# Reading the interface between a minibinder and a PemK-like protein

The target is a PemK-like protein, a relative of the toxins in bacterial toxin–antitoxin systems. Its binding site combines a largely hydrophobic helical surface, edged by acidic residues, with neighbouring strands and loops.

Target sequence: MMEFNIFDILYVKTNVNTSARSHVQQIERPVVIIQNDSGNKFAPTLIVMCLTSKIKKVEQPTHEVIKASKSNGLKCDSMVLGEQIFTIDKRDVVEKWGNIDNEEDRLLVEKCFLANLYGKKKIRVEELA

The 67-residue minibinder meets this site with its second and third helices.

Starting binder sequence: LEEAADRILAQPFPSGRQRVFELGIWLFAQVFEPVALAGREKTPEERRVTDRVRDKIDRTLAEMRAQ

The predicted pose of the binder on its target:
């Protein structure tokens, strides 16, 4: 059984609803787990944010670049997409690539999430640092 | 839901940074996502809980800035 920890980088292949009207979006890409480890152990689902190798619009508060490393397992430098938060089924995880294990990159992930949560991205991101 | 909010708001965290993040994830999972998936408005209870948790997040952020 695959174990999941917060800040794990996973490759997933899943369909997610983007609205209440069952607008389904397929995602096949790396994601980062932002759910705490109690949820990671006991829930059938994971809360994740998507990453992309297409690094554009890096000035957006929900976007931060994470450099590829041996520990995080990213294949290339990737941008976190804080506006793309999904709950996925654990069964849709293809493989675990690694974990973001340094605090600087973990802070960047957290900032992306909170910037999205507050909806007024520019004002709230600086407060998280 | 109010009882769950009481518990998470009373929970100790190692740092203000961790409190902010954990409260944010809790709020997303317990309120924002279910409401969005159901295509409905927040109930009065969900609004109160959202306000309580956001107030705690905002105060924690202010404390962190003050150092």
């Amino acid at each position: 059984m695959m174990e999941f920890n917060i800040f794990d980088i996973l490759y997933v292949k899943t369909n997610v609803n983007t609205s209440a009207r069952s607008h389904v979006q397929q995602i096949e890409r790396p994601v980062v787990i932002i759910q705490n480890d109690s949820g990671n152990k006991f829930a059938p689902t994971l809360i994740v944010m998507c990453l992309t190798s297409k690094i554009k619009k890096v000035e957006q508060p929900t976007h931060e670049v994470i450099k590829a490393s041996k520990s995080n397992g990213l294949k290339c430098d990737s941008m976190v997409l804080g506006e793309q938060i999904f709950t996925i089924d654990k069964r849709d995880v293809v493989e675990k690539w690694g974990n973001i294990d340094n605090e600087e990159d973990r802070l960047l992930v957290e900032k992306c999430f909170l910037a999205n949560l507050y909806g007024k991205k520019k004002i709230r991101v600086e407060e998280l640092a | 839901l109010e009882e769950a909010a009481d518990r998470i708001l009373a929970q100790p965290f190692p740092s203000g940074r961790q409190r902010v993040f954990e409260l944010g994830i809790w709020l997303f999972a317990q309120v924002f996502e279910p409401v969005a998936l159901a295509g409905r408005e927040k109930t009065p209870e969900e609004r109160r809980v959202t306000d309580r948790v956001r107030d705690k997040i905002d105060r924690t952020l202010a404390e962190m800035r003050a150092q």

All structures and effects on binding described here come from computation rather than experiment. Each variant is built on and compared with the working design, meaning the best so far. Target residues are always labelled as such; all others belong to the binder.

## Helix 2 and the target's helical face

Problem: What does shortening a helix 2 glutamate with E22D do?

Solution: The ranking stays about the same. E22 hydrogen-bonds to target N36, whereas the shorter aspartate hardly reaches it, so this bond appears to contribute little. The working design keeps E22.

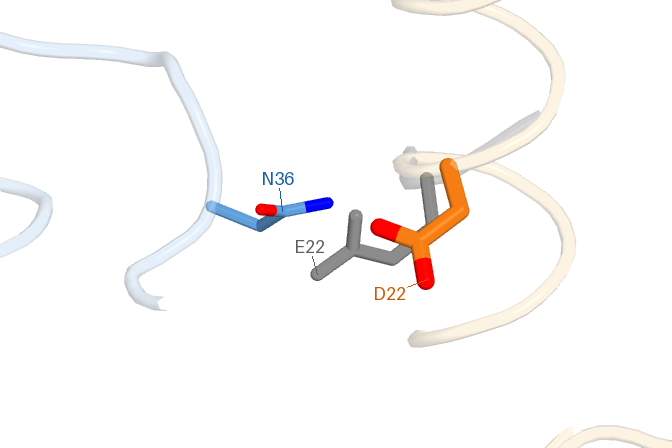
E22D beside target N36, with the old side chain in gray, the new one in orange and the target in blue. The close-ups each come from a single predicted structure, whose polar contacts are dashed; the description keeps to bonds found in a majority of the models.

Problem: How does F21K/D58Y, spanning helices 2 and 3, fare?

Solution: It brings a large predicted loss, and the binder cannot be placed reliably. F21 normally nestles among target I6, I34, E110 and F113, while D58 hydrogen-bonds to target Y118. A charged lysine probably suits that mostly nonpolar patch poorly, but either mutation could be responsible.

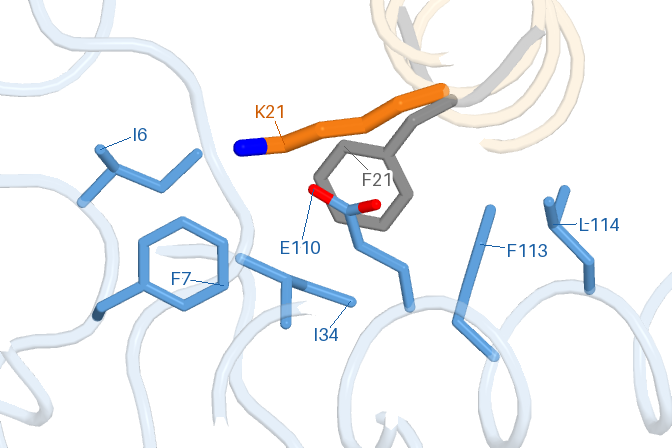
F21K laid onto the working design's pose, with target I6, I34, E110 and F113.

Problem: What happens with the larger aromatic residues of F21W/L61Y?

Solution: The variant ranks worse, and its pose is uncertain. Tryptophan may be too bulky for the space F21 fills. However, L61 on helix 3, which only grazes target E127, grows at the same time, so the cause stays open.

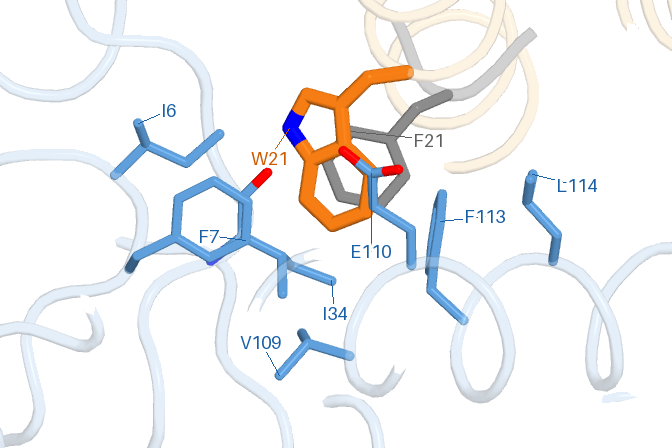
F21W among target I6, F7, I34, E110 and F113.

Problem: R17Q/R65K replaces an arginine on each contacting helix. What follows?

Solution: A large predicted loss follows, with no dependable pose. R17 forms salt bridges with target E103 and E110 and lies against target L107; R65 pairs with target E127. Neutral glutamine cannot form a salt bridge, which makes R17Q a plausible cause, though the pair does not isolate it.

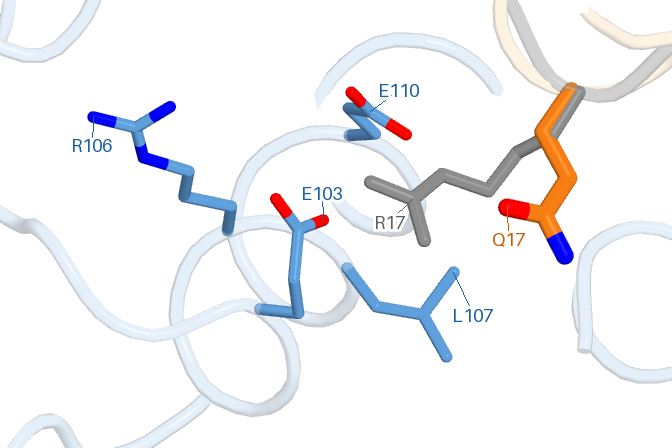
R17Q overlaid on the working design's pose, near target E103, R106, L107 and E110.

Problem: How does adding a side chain to helix 2 with G24Y affect the ranking?

Solution: The variant ranks far worse. G24 makes only glancing contact with target F113, L114 and L117, and the tyrosine variant yields no trustworthy arrangement. Glycine probably lets the helices approach closely, leaving no room for a ring.

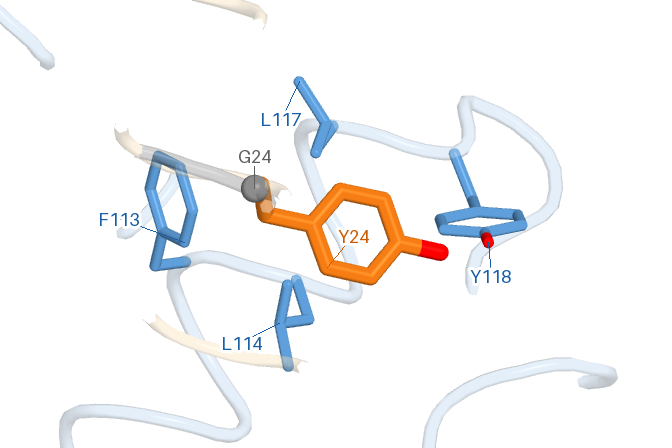
G24Y placed on the working design's pose, beside target F113, L114, L117 and Y118.

Problem: What comes of exchanging one positive residue for another in R17K?

Solution: The predicted loss is large, and the binder's placement becomes uncertain. Charge alone seems insufficient. Arginine's longer reach and broad guanidinium group may let it span target E103 and E110 in a way lysine cannot.

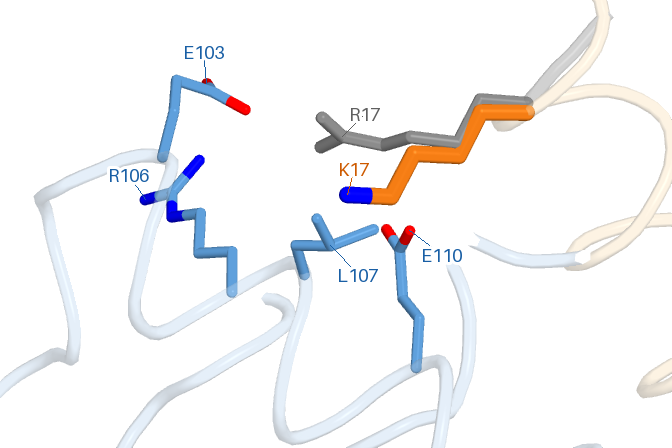
R17K superimposed on the working design's pose, with target E103, R106, L107 and E110.

## Helix 3 and the strand-facing end of helix 2

Problem: R54F puts an aromatic ring on helix 3. How does it rank?

Solution: It ranks far better. R54 only brushes target L117 and Y118, whereas F54 packs against both. A nonpolar ring likely complements these leucine and tyrosine side chains better than a flexible, charged arginine. R54F enters the working design.

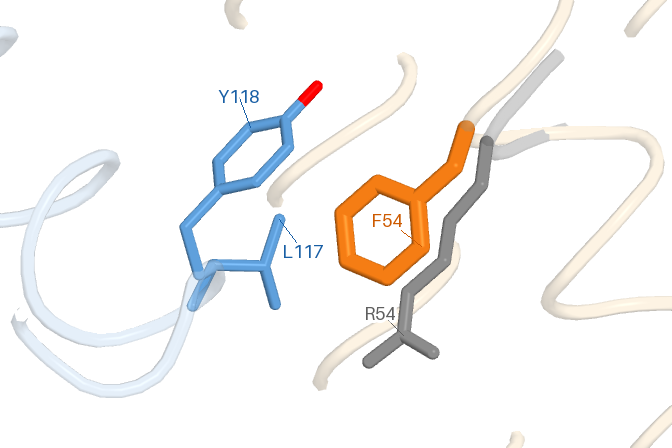
R54F next to target L117 and Y118.

Problem: What is the effect of making a helix 2 position nonpolar with E33L?

Solution: The result is a large predicted loss. E33 hydrogen-bonds to T87 on a target strand, which leucine scarcely contacts, and the backbone hydrogen bond between L37 and target A20 also disappears. New packing by R17, F28 and D58, on target L128, L117 and Y118 respectively, apparently cannot replace these polar contacts.

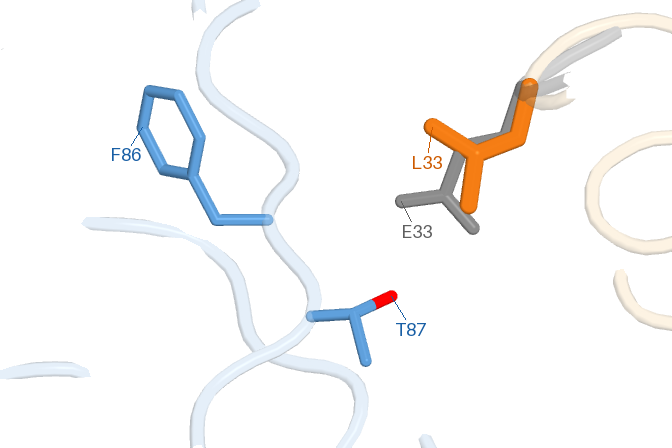
E33L near target F86 and T87.

Problem: How does enlarging two helix 2 residues with F28W/A36R turn out?

Solution: It gives a predicted gain. In the working design F28 contacts target I85 and F113; W28 keeps these and also reaches target I47 and F86. R36 skims more of the nearby target loop and strand than alanine does, without firm contact. The bond from L37 to target A20 is lost, as is R65's packing on target E127. Broader coverage by tryptophan may explain the gain, but neither mutation is tested alone. Both are carried forward.

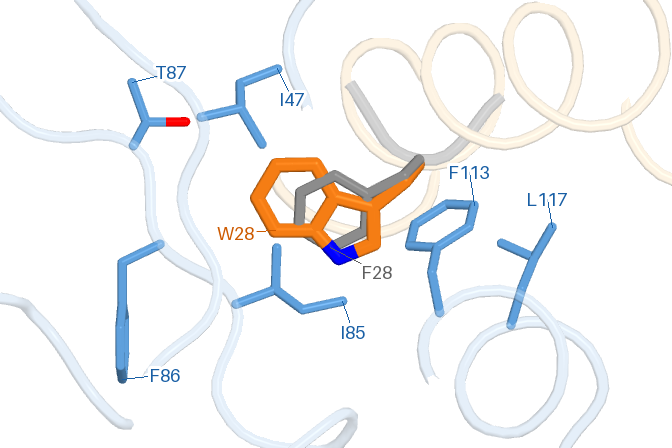
F28W with target I47, I85, F86 and F113.

Problem: Where does the helix 3 pair R47Q/I57M rank?

Solution: It ranks far worse. Neither residue at position 47 contacts the target consistently, and M57 rests on target Y118 just as I57 does. Elsewhere, E22 loses its bond to target N36 and L37 its packing on target N17. Contacts at the mutated positions do not explain the result.

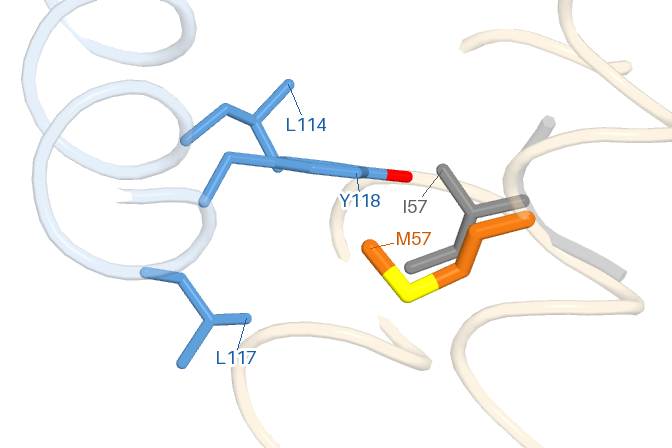
I57M beside target L114, L117 and Y118.

Problem: What if the same methionine accompanies a smaller helix 2 residue, in I25V/I57M?

Solution: Predicted binding is essentially unchanged. V25 retains I25's contact with target F113 but gives up target I34, and M57 still meets target Y118. Methionine's tolerance here casts suspicion on R47Q in the previous variant, without proving it responsible. Neither mutation is kept.

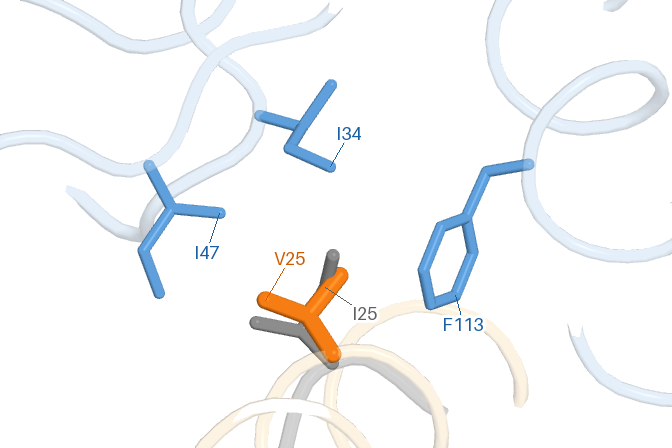
I25V with target I34, I47 and F113.

Problem: T50S removes a methyl group from helix 3. What is the outcome?

Solution: The variant ranks about level with the working design, which retains T50. Neither threonine nor serine makes lasting contact with the target, so the methyl group probably matters little to the interface.

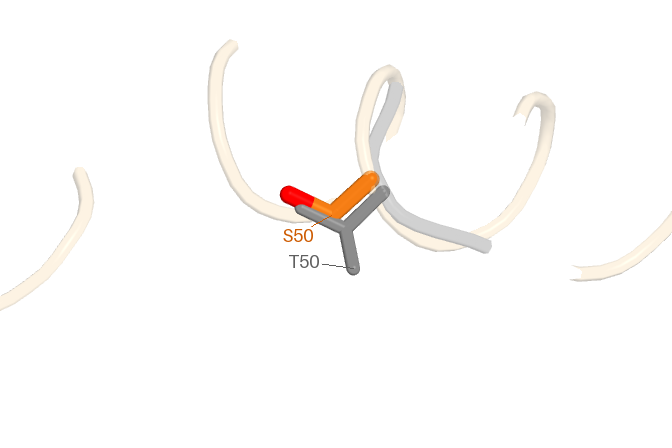
T50S, with no target residue close enough to be drawn.

Problem: How does the beta-branched side chain of E33I perform?

Solution: It produces a large predicted loss. I33 has no stable target contact, so the hydrogen bond to target T87 is gone. W28 also loses target F86, and L37 loses target N17. Together with E33L, this suggests that position 33 needs a polar group able to reach the threonine.

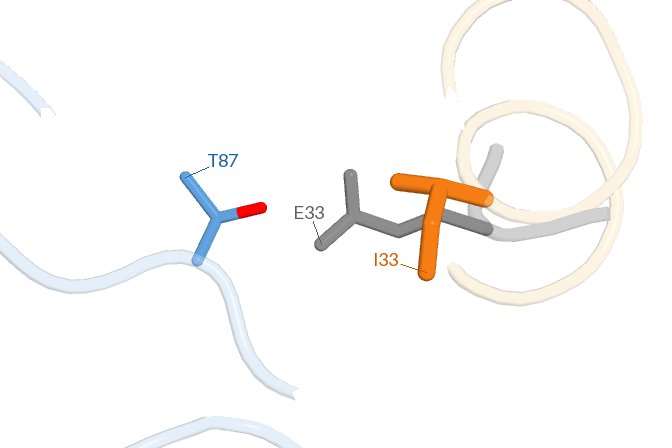
E33I and target T87.

## Around target L117 and Y118, and along helix 2

Problem: What do the two aromatic rings of V20W/D58Y do?

Solution: The variant ranks far worse. V20 on helix 2 sits against target L114, and W20 adds target E110 and L128. Y58, however, loses the hydrogen bond to target Y118 and only skims that residue and target I123, while I57 stops packing on the same tyrosine. Crowding at position 20, disruption around position 58, or both could account for the loss.

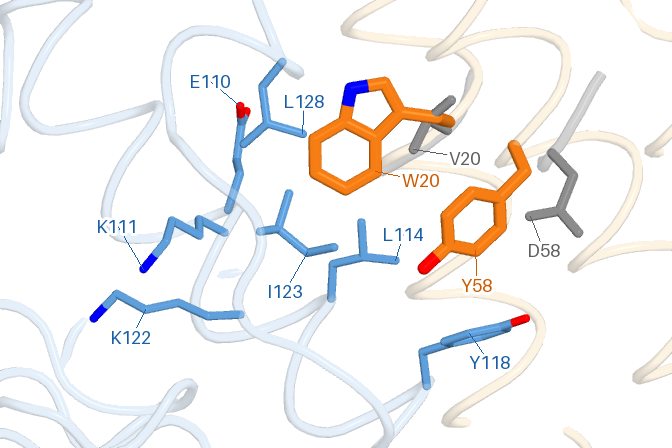
V20W and D58Y with target E110, L114, Y118, I123 and L128.

Problem: How does L27M/F54W, on helices 2 and 3, compare with the working design?

Solution: It shows a predicted loss. M27 packs against target L117, which L27 hardly meets, and W54 keeps the contacts of F54 with target L117 and Y118. These contacts offer no clear reason for the decline.

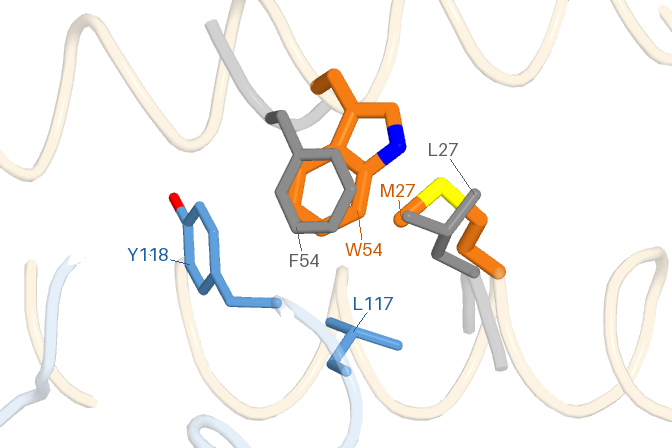
F54W and L27M beside target L117 and Y118.

Problem: What results from the small-to-large change A29W on helix 2?

Solution: A large predicted loss results. W29 turns alanine's faint contact with target I47 into packing, and L61 gains contact with target E127. Yet W28 loses target F86 and L37 loses target N17, suggesting that the added bulk displaces this end of the helix.

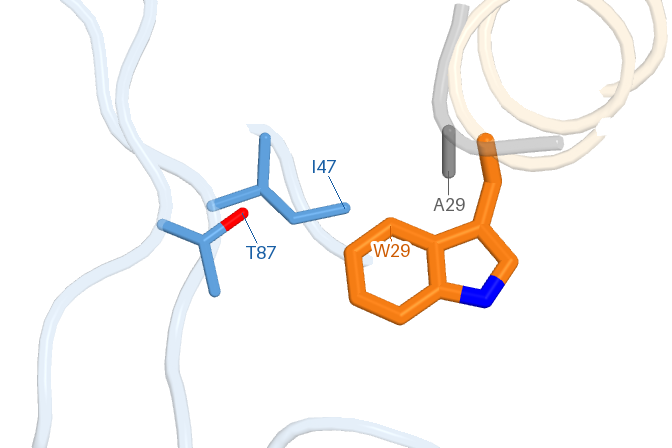
A29W near target I47 and T87.

Problem: L37M/D58L changes a residue on each contacting helix. How does it fare?

Solution: It ranks worse. M37 preserves the packing on target N17, while L58 replaces the hydrogen bond to target Y118 with nonpolar contact. Every variant lacking D58 ranks worse, which hints that its bond matters, although each carries a second mutation.

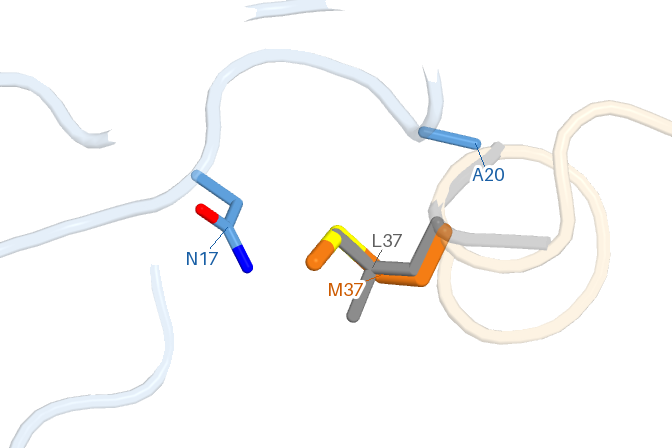
L37M with target N17 and A20.

## The whole interface

The best design is R54F/F28W/A36R. It ranks far better than the start, and its interface is predicted with confidence.

Final binder sequence: LEEAADRILAQPFPSGRQRVFELGIWLWAQVFEPVRLAGREKTPEERRVTDRVFDKIDRTLAEMRAQ

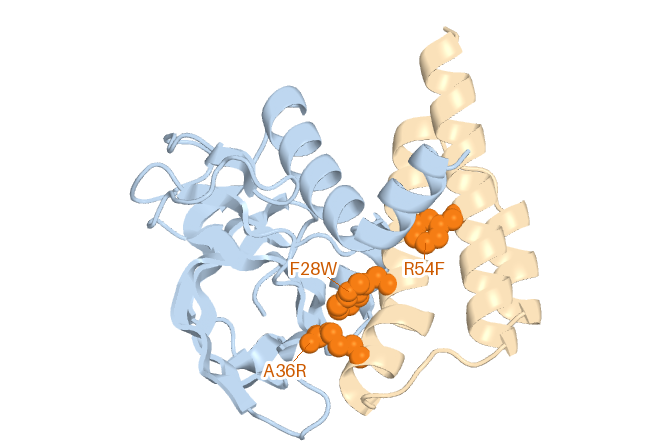
The final complex, with the target in pale blue, the binder in pale orange and the side chains of F28W, A36R and R54F as orange spheres.

The predictions favor a hydrophobic stripe along helix 2. F21 and I25 cover target I34 and F113, V20 meets target L114, and F32 meets target L117. W28, favored in combination with R36, extends the stripe over the target's strands. On helix 3, phenylalanine at 54 against target L117 and Y118 gives the clearest predicted gain, with nonpolar I57 alongside.

Around this core, the predictions favor specific polar partners: arginine at 17 for target E103 and E110, glutamate at 33 for target T87 and, less certainly, aspartate at 58 for target Y118. Conservative changes are tolerated at 22 and 50, and at 25 and 57 together. The predictions disfavor large rings at 24 and 29, lysine at 17 and branched nonpolar residues at 33, while paired mutations suggest caution in replacing V20, F21 or R47.